User: The target is the guanine nucleotide exchange factor MSS4 from Protostomia, possibly a single domain of it, and the binder is a 78-residue minibinder.

Target sequence: MAECDTKNDPSEQNDFSEDGKNRTKIFCERCSSLVLLPKSAMYCKSEFFMPHMKKKKEGLDSNGEKLSDFWKVGDMFTFENVGFCNTVDNIKYLVCADCEVGPIGWHDISDKTAYYIALDRVVHKD

Starting design: QSRRELWLEHVRRHVAPESPDEERILMESFDDIWAKHRGELESIKDPKELKAYMNIALKDFMDLYFSRVDEYYARTNQ

Computed backbone of the complex, before any changes:
């Protein structure tokens, strides 16, 4: 299970959170397409391997980084302009649907109610 | 570009079939959802309204597509 906890005080962890949810709109860092409206996702800490970003057609990079800060939603349609890209084992990676650069997030198929966007791969803007 | 082509592009931006069987299921599901929604998809002129409607149709498509993919792998033990 993800280590996400809705009890955490997001204001003590980052400036982008309020009451455990994203305070700002969230955008694709490459093409500025809207990803999330304010107050639509919950902040979670979870260590997860994220391949370096590439265009969807190029496949996943075997190299990457472990990221630890994510926005969690319960339904894929809470996102604006987010789609699926490649699957590795039980993980479907997520991509910006407009520019098709990613992964910007991940979804474990075994957990139907959890979709994650990496804070470090998106832009937070008032 | 036709509305059917525009709708197919929208679908393909949101899913990633990874086998010939998934591609076949995508196109079967696409055809079914196109048939259901083509009246609105072909008649909406405002681009903003069209995108909003395509997202309604996309939800129908994704529900159908992933249900069929799950059924396919359950039947083939994959």
């Amino acid at each position: 299970m993800a280590e996400c906890d809705t009890k955490n005080d997001p204001s003590e962890q980052n400036d982008f959170s309020e009451d455990g949810k994203n305070r700002t709109k969230i955008f694709c860092e490459r093409c500025s397409s809207l990803v999330l409206l304010p107050k639509s996702a919950m902040y979670c800490k979870s260590e997860f391997f994220m391949p370096h970003m590439k265009k969807k057609k190029e496949g996943l990079d075997s190299n990457g980084e472990k990221l630890s800060d994510f926005w969690k939603v319960g339904d894929m349609f809470t996102f604006e302009n987010v789609g699926f890209c490649n699957t590795v084992d039980n993980i479907k990676y997520l991509v910006c649907a407009d520019c098709e650069v990613g992964p910007i997030g991940w979804h474990d198929i075994s957990d139907k109610t959890a979709y994650y966007i990496a804070l470090d791969r998106v832009v937070h803007k008032d | 570009q036709s509305r059917r082509e525009l709708w197919l592009e929208h679908v393909r931006r949101h899913v990633a079939p990874e086998s010939p069987d998934e591609e076949r299921i995508l196109m079967e599901s696409f055809d079914d959802i196109w048939a259901k929604h083509r009246g609105e998809l072909e008649s909406i002129k405002d681009p903003k309204e069209l995108k909003a409607y395509m997202n309604i149709a996309l939800k129908d498509f994704m529900d159908l597509y992933f249900s069929r993919v799950d059924e396919y792998y359950a039947r083939t033990n994959q």

How does this design sit on the target?

Model: Every structure and binding outcome described here is computed, with none measured. In the binder's first helix, R13 hydrogen-bonds to the backbone of target A97 and D98, while H14 pairs backbone to backbone with the target's strand residue F84. The backbones of R12 and V15 bond to target K56. In the following loop, A16 rests on target C85 and E18 meets target T87. From the third helix, L58, K59, M62 and F66 together cover target F77 and F84, and K51 bonds to target N81.

User: The first trial is D70L. In the third helix, D70 just grazes target K112. What happens?

Model: The substitution is computed to be strongly unfavorable, leaving no reliable bound arrangement. Leucine may forfeit an attraction to the lysine, though so light a contact hardly explains so large an effect. The starting design remains the current lead.

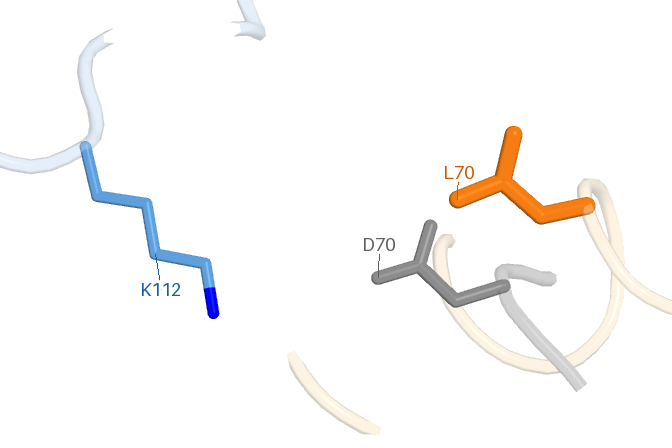
D70L is shown near target K112, with the old side chain gray, the new one orange and target residues blue. These views use one predicted model apiece and draw its polar contacts as dashes; a bond that most other predictions lack is treated as absent in the text.

User: What about E18Y with F66K? E18 hydrogen-bonds to the side chain and backbone of target T87, and F66 lies against target F84.

Model: This pair is computed to be highly unfavorable, and the binder cannot be placed with confidence. Tyrosine probably fits the polar site poorly, and lysine brings charge to an aromatic contact, but their effects cannot be separated.

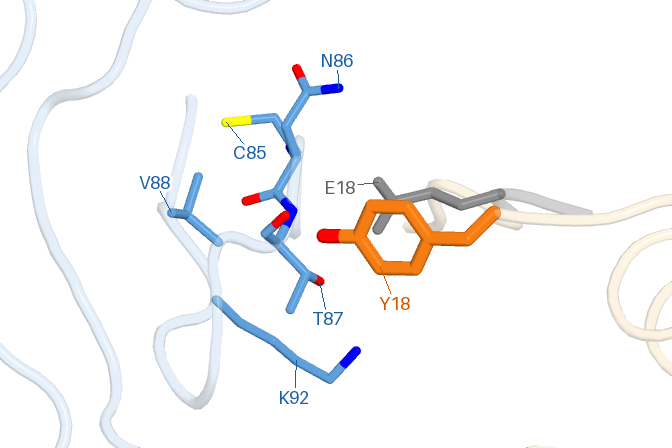
E18Y is overlaid on the earlier design's pose, near target N86, T87 and K92.

User: And R13K with L58G? R13 bonds to the backbone of target A97 and D98, while L58 leans on target F77.

Model: Together they are computed to be very unfavorable, with no dependable pose. Lysine offers fewer hydrogen-bond donors than arginine, while glycine removes a side chain and tends to loosen helices. Either could matter.

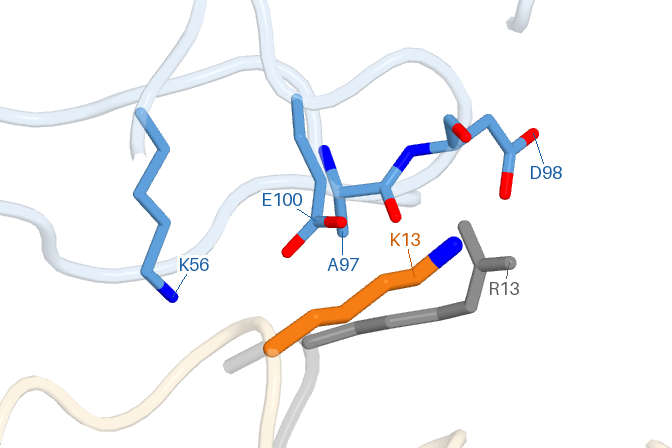
R13K is laid onto the earlier pose beside target K56, A97, D98 and E100.

User: L58 and K59 both rest against target F77. How do L58A and K59V fare together?

Model: The outcome is computed to be sharply unfavorable, and no trustworthy complex emerges. Shortening both side chains may uncover the target's aromatic ring, although neither substitution can be blamed individually.

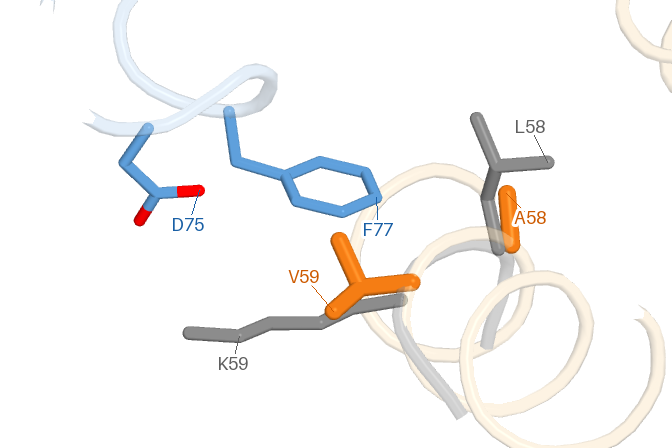
L58A and K59V are superimposed on the earlier pose, with target D75 and F77.

User: Next is R13Y with H14L. R13 holds the backbone of target A97 and D98, and H14 touches target G83 and A97 while bonding to target F84.

Model: That combination is computed to be strongly unfavorable, with the binder's placement uncertain. Losing arginine's charge or histidine's flat, polar ring could unseat the end of the first helix. None of the substitutions so far is kept.

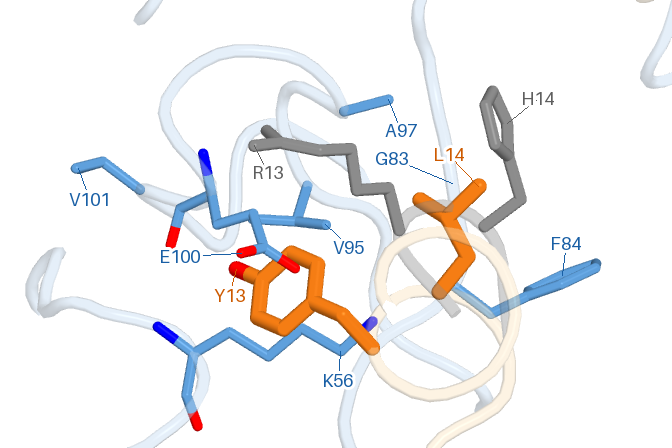
R13Y and H14L are overlaid on the earlier pose, near target G83, F84, A97 and E100.

User: What does E18D do? The loop glutamate sits against target T87 and hydrogen-bonds to it.

Model: It is computed to be favorable and enters the current lead. D18 retains the contacts with target T87, adding a hydrogen bond to target N86 and a salt bridge to target K92. Aspartate is one methylene shorter, which seems to put the same charge where all these partners can reach it.

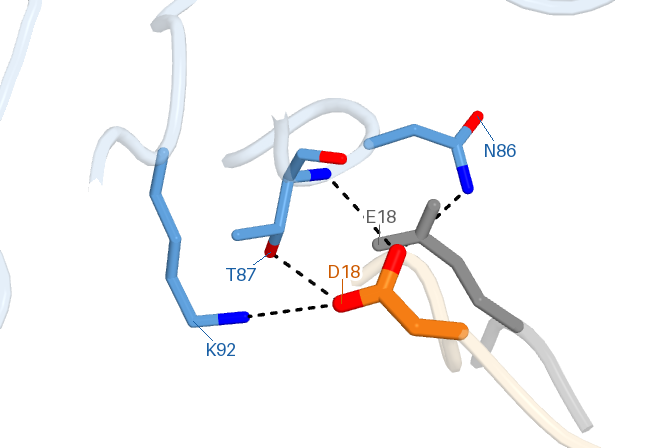
E18D is shown with target N86, T87 and K92.

User: How about T76V? T76 lies near the end of the third helix, with no lasting target contact.

Model: Valine is computed to be unfavorable here, so threonine stays. V76 also makes no persistent contact, although the backbone of binder P17 gains a hydrogen bond to target N86. The contacts do not explain the decline.

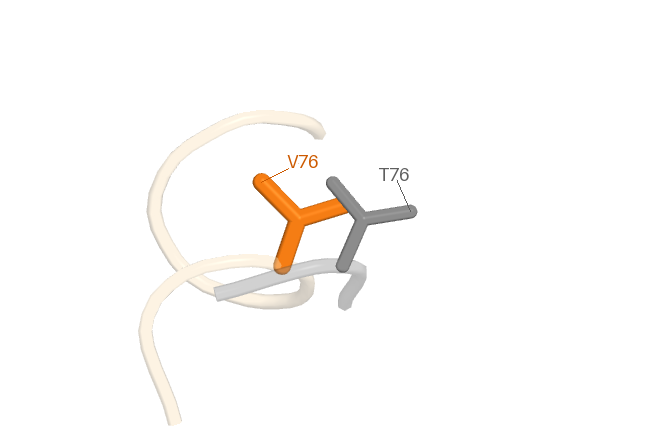
T76V is shown with no target residue close enough to draw.

User: In the current lead, R13 bonds to the backbone of target A97 and D98 and lies along target E100. What follows from R13H?

Model: The change is computed to be very unfavorable and yields no convincing pose. Histidine is shorter and mostly uncharged, so it probably serves this acidic target loop poorly.

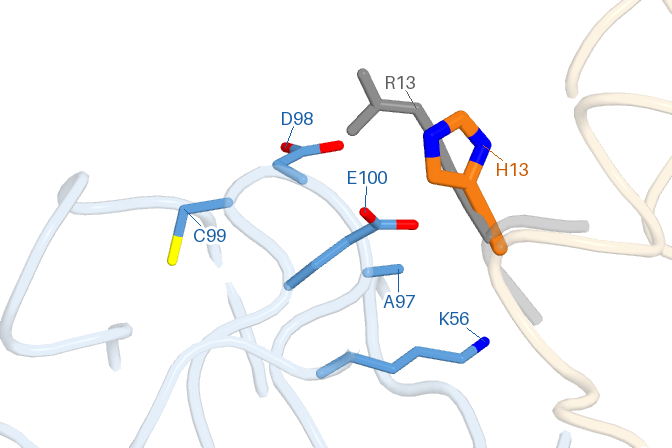
R13H appears beside target K56, A97, D98 and E100.

User: And R13K alone, replacing that same arginine?

Model: Lysine is computed to be roughly neutral, and the current lead keeps R13. K13 lies against target E100 without the backbone hydrogen bonds, suggesting that a long, positive side chain matters more than those bonds. This also points toward L58G as the trouble in the earlier pair, though that trial used a different background.

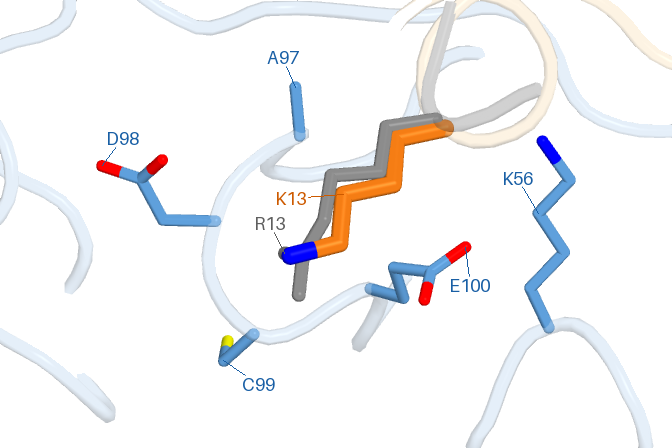
R13K appears beside target K56, A97, D98 and E100.

User: The loop residue A16 nestles against target C85 and N86. What is the result of A16Y?

Model: It is computed to be heavily unfavorable, with no reliable placement of the binder. The loop runs close to the target here and likely has no room for a tyrosine ring.

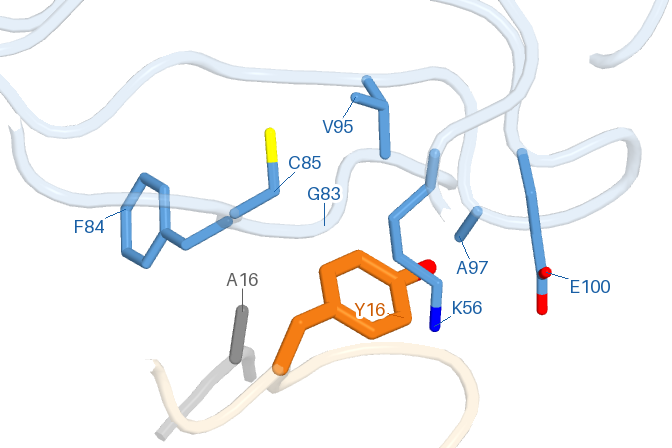
A16Y is shown among target residues including K56, F84, C85 and A97.

User: What about M62K in the third helix? M62 contacts both F77 and F84 of the target.

Model: Lysine at this position is computed to be strongly unfavorable, and the predicted complex becomes uncertain. Flexible, nonpolar methionine suits a pair of aromatic rings, whereas lysine would presumably bury a charge against them.

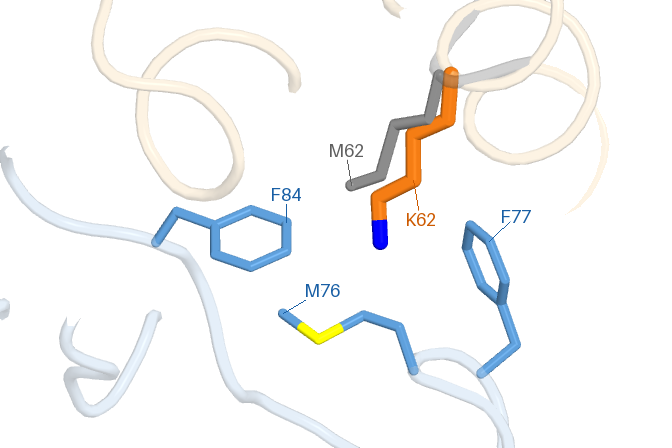
M62K is laid onto the earlier pose, with target M76, F77 and F84.

User: Back at the alanine that touches target C85 and N86, how does A16E do?

Model: The substitution is computed to be highly unfavorable. E16 touches target K56 and C85 and forms a salt bridge with that lysine. However, binder D18 loses its bond to the backbone of target T87, and binder M62 comes off target F84. As with tyrosine, size is the likely problem: accommodating the larger residue seems to cost more than the salt bridge returns.

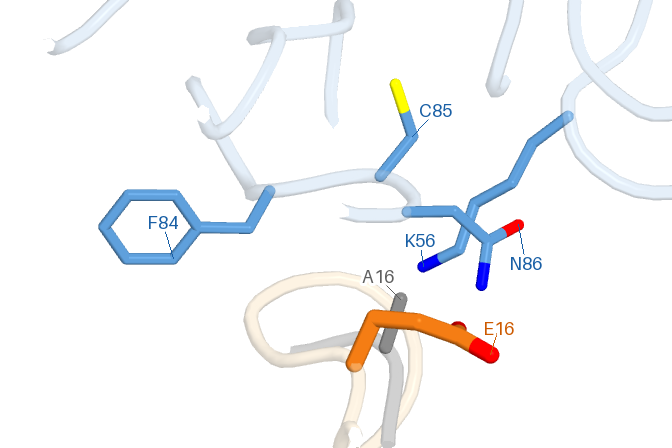
A16E is shown with target K56, F84, C85 and N86.

User: D63, in the third helix, has no consistent partner on the target. What happens with D63R?

Model: This charge reversal is computed to be favorable, and it joins E18D in the current lead. R63 only brushes target F77. Elsewhere, the backbones of binder A16 and P17 gain hydrogen bonds to target N86, F66 moves from target F84 to target M76, and H14 loses its contact with target G83. Arginine may be a better neighbor for an aromatic ring than aspartate, but the benefit could also come from the binder settling differently.

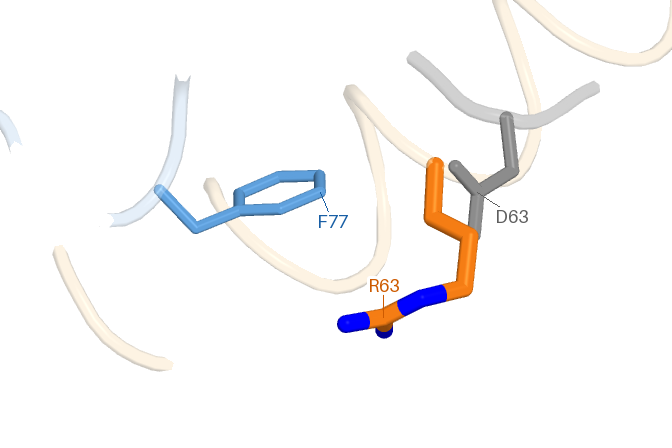
D63R is shown next to target F77.

User: What does T76V do in this background, where T76 still has no lasting contact?

Model: This time it is computed to be about neutral, and it is not kept. V76 does not engage the target either, and valine shows no predicted benefit in either background.

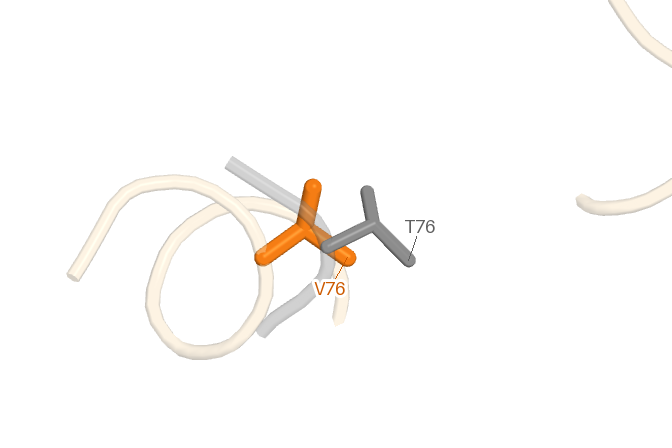
T76V is shown with no target residue within drawing range.

User: And D18I? D18 hydrogen-bonds to target N86 and T87 and pairs with target K92.

Model: Isoleucine is computed to be severely unfavorable, giving no credible pose. Its side chain can make neither hydrogen bonds nor a salt bridge, which supports the idea that this site prefers a carboxylate.

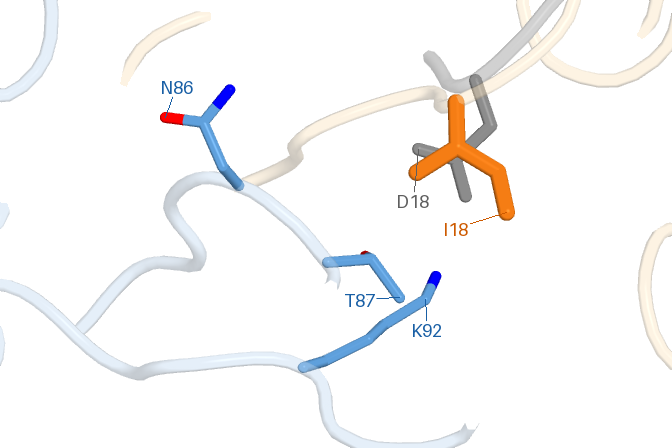
D18I is shown with target N86, T87 and K92.

User: F66 now rests on target M76. How does F66P fare?

Model: The trial is computed to be very unfavorable, and the binder finds no well-defined position. Proline removes the aromatic surface and lacks the backbone NH that a helix needs, so it may disrupt both the contact and the third helix.

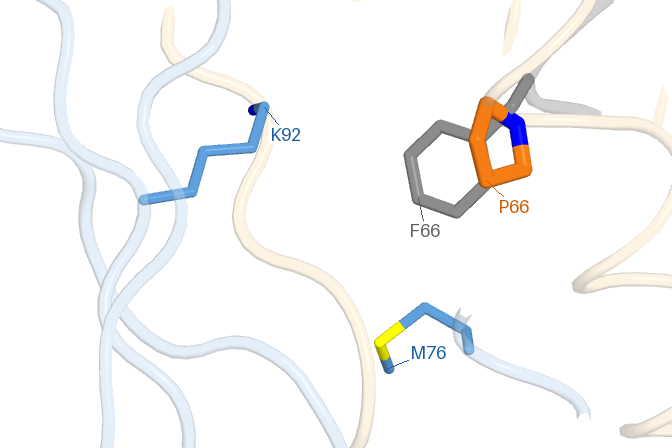
F66P is shown with target M76 and K92.

User: What about R13F? At this stage R13 bonds to the backbone of target A97 and lies against target E100.

Model: It is computed to be strongly unfavorable. F13 touches target K56 and E100, and its backbone bonds to that lysine. Binder H14 regains target G83 and bonds to the backbone of target A97, while the backbone of A16 bonds to target K92. These additions apparently cannot replace a flexible, positive side chain beside the acidic loop, a reading consistent with the histidine and lysine trials.

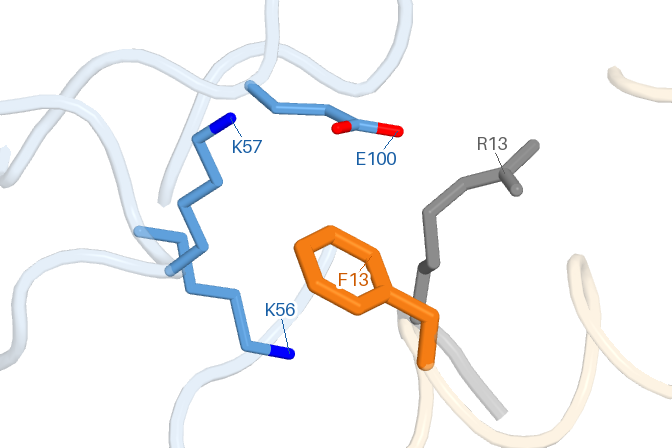
R13F is shown with the old binder laid onto the new pose, near target K56, K57 and E100.

User: Next come S2T and L58V together. S2 is at the N-terminus and L58 in the third helix, and neither has a stable target contact in the current lead.

Model: The pair is computed to be favorable, and both are carried forward. Neither new residue holds a target contact. However, binder K59 gains a hydrogen bond to the backbone of target F77 and a salt bridge with target E80, and F66 recovers target F84. V58 might adjust how the third helix sits, but the trial does not isolate either substitution.

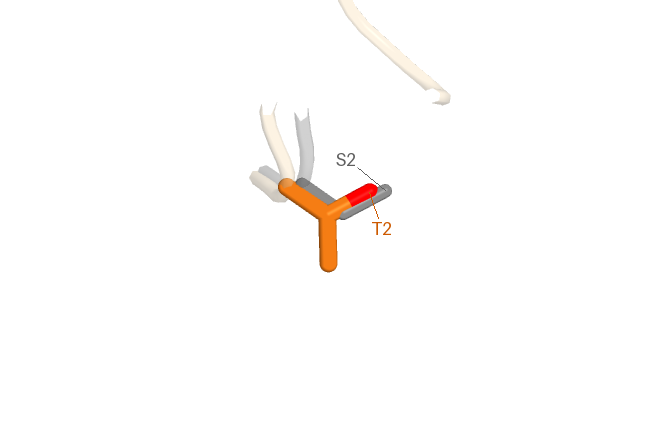
S2T is shown with no target residue near enough to draw.

User: And R4E? R4 is early in the first helix, without a regular target contact.

Model: Reversing this charge is computed to be essentially neutral, so R4 stays. E4 likewise has no steady partner on the target, which probably explains the indifference.

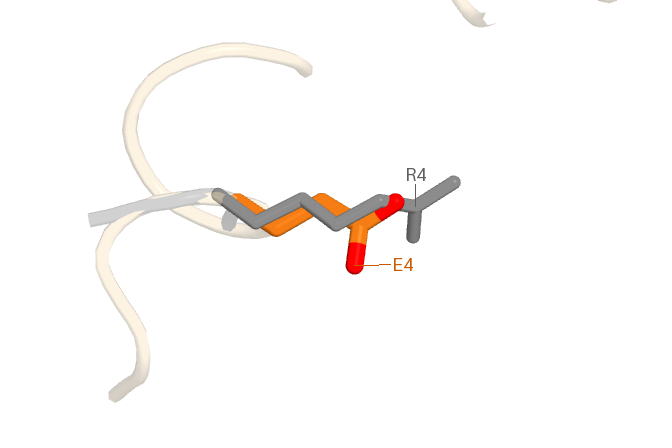
R4E is shown without target residues, as none lies close enough.

User: Which design is best overall, and what does this target want from a binder?

Model: The best carries S2T, E18D, L58V and D63R. It is computed to be far more favorable than the start, with a confidently predicted interface.

Final design: QTRRELWLEHVRRHVAPDSPDEERILMESFDDIWAKHRGELESIKDPKELKAYMNIAVKDFMRLYFSRVDEYYARTNQ

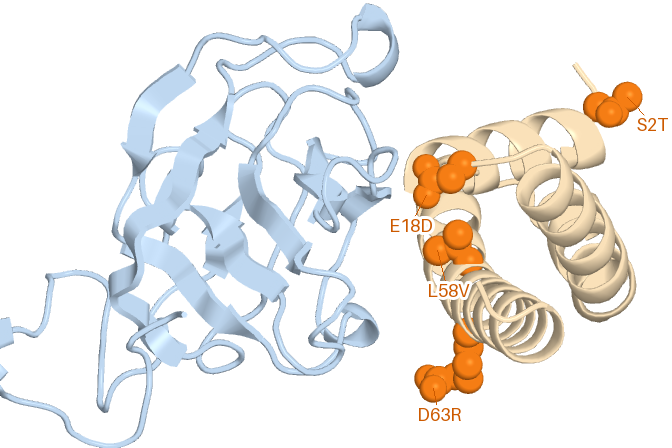
The whole final complex has the target in pale blue and the binder in pale orange, with side chains that differ from the start as orange spheres.

Along the first helix and its loop, the predictions favor a long, positive residue at binder position 13, arginine or lysine, beside target E100. They favor a small residue at 16, against target C85 and N86, and aspartate at 18 to engage target N86, T87 and K92. Backbone hydrogen bonds to target K56, F84 and N86 accompany these side chains.

On the third helix, they favor nonpolar M62 and F66 over target M76, F77 and F84, bordered by long, positive K59 and R63. In the final model, K59 pairs with target E80, D70 with target K112 and K51 with target D98, while K51 and N55 bond to target N81. The roles of K51 and N55 are untested.

The predictions argue against rings at binder position 13, bulk at 16, hydrophobic replacements at 18 or 70, lysine at 62 and proline at 66. They also suggest judging a substitution by the whole interface, since a new contact can come with a worse design, and a better one can arise from residues that scarcely meet the target.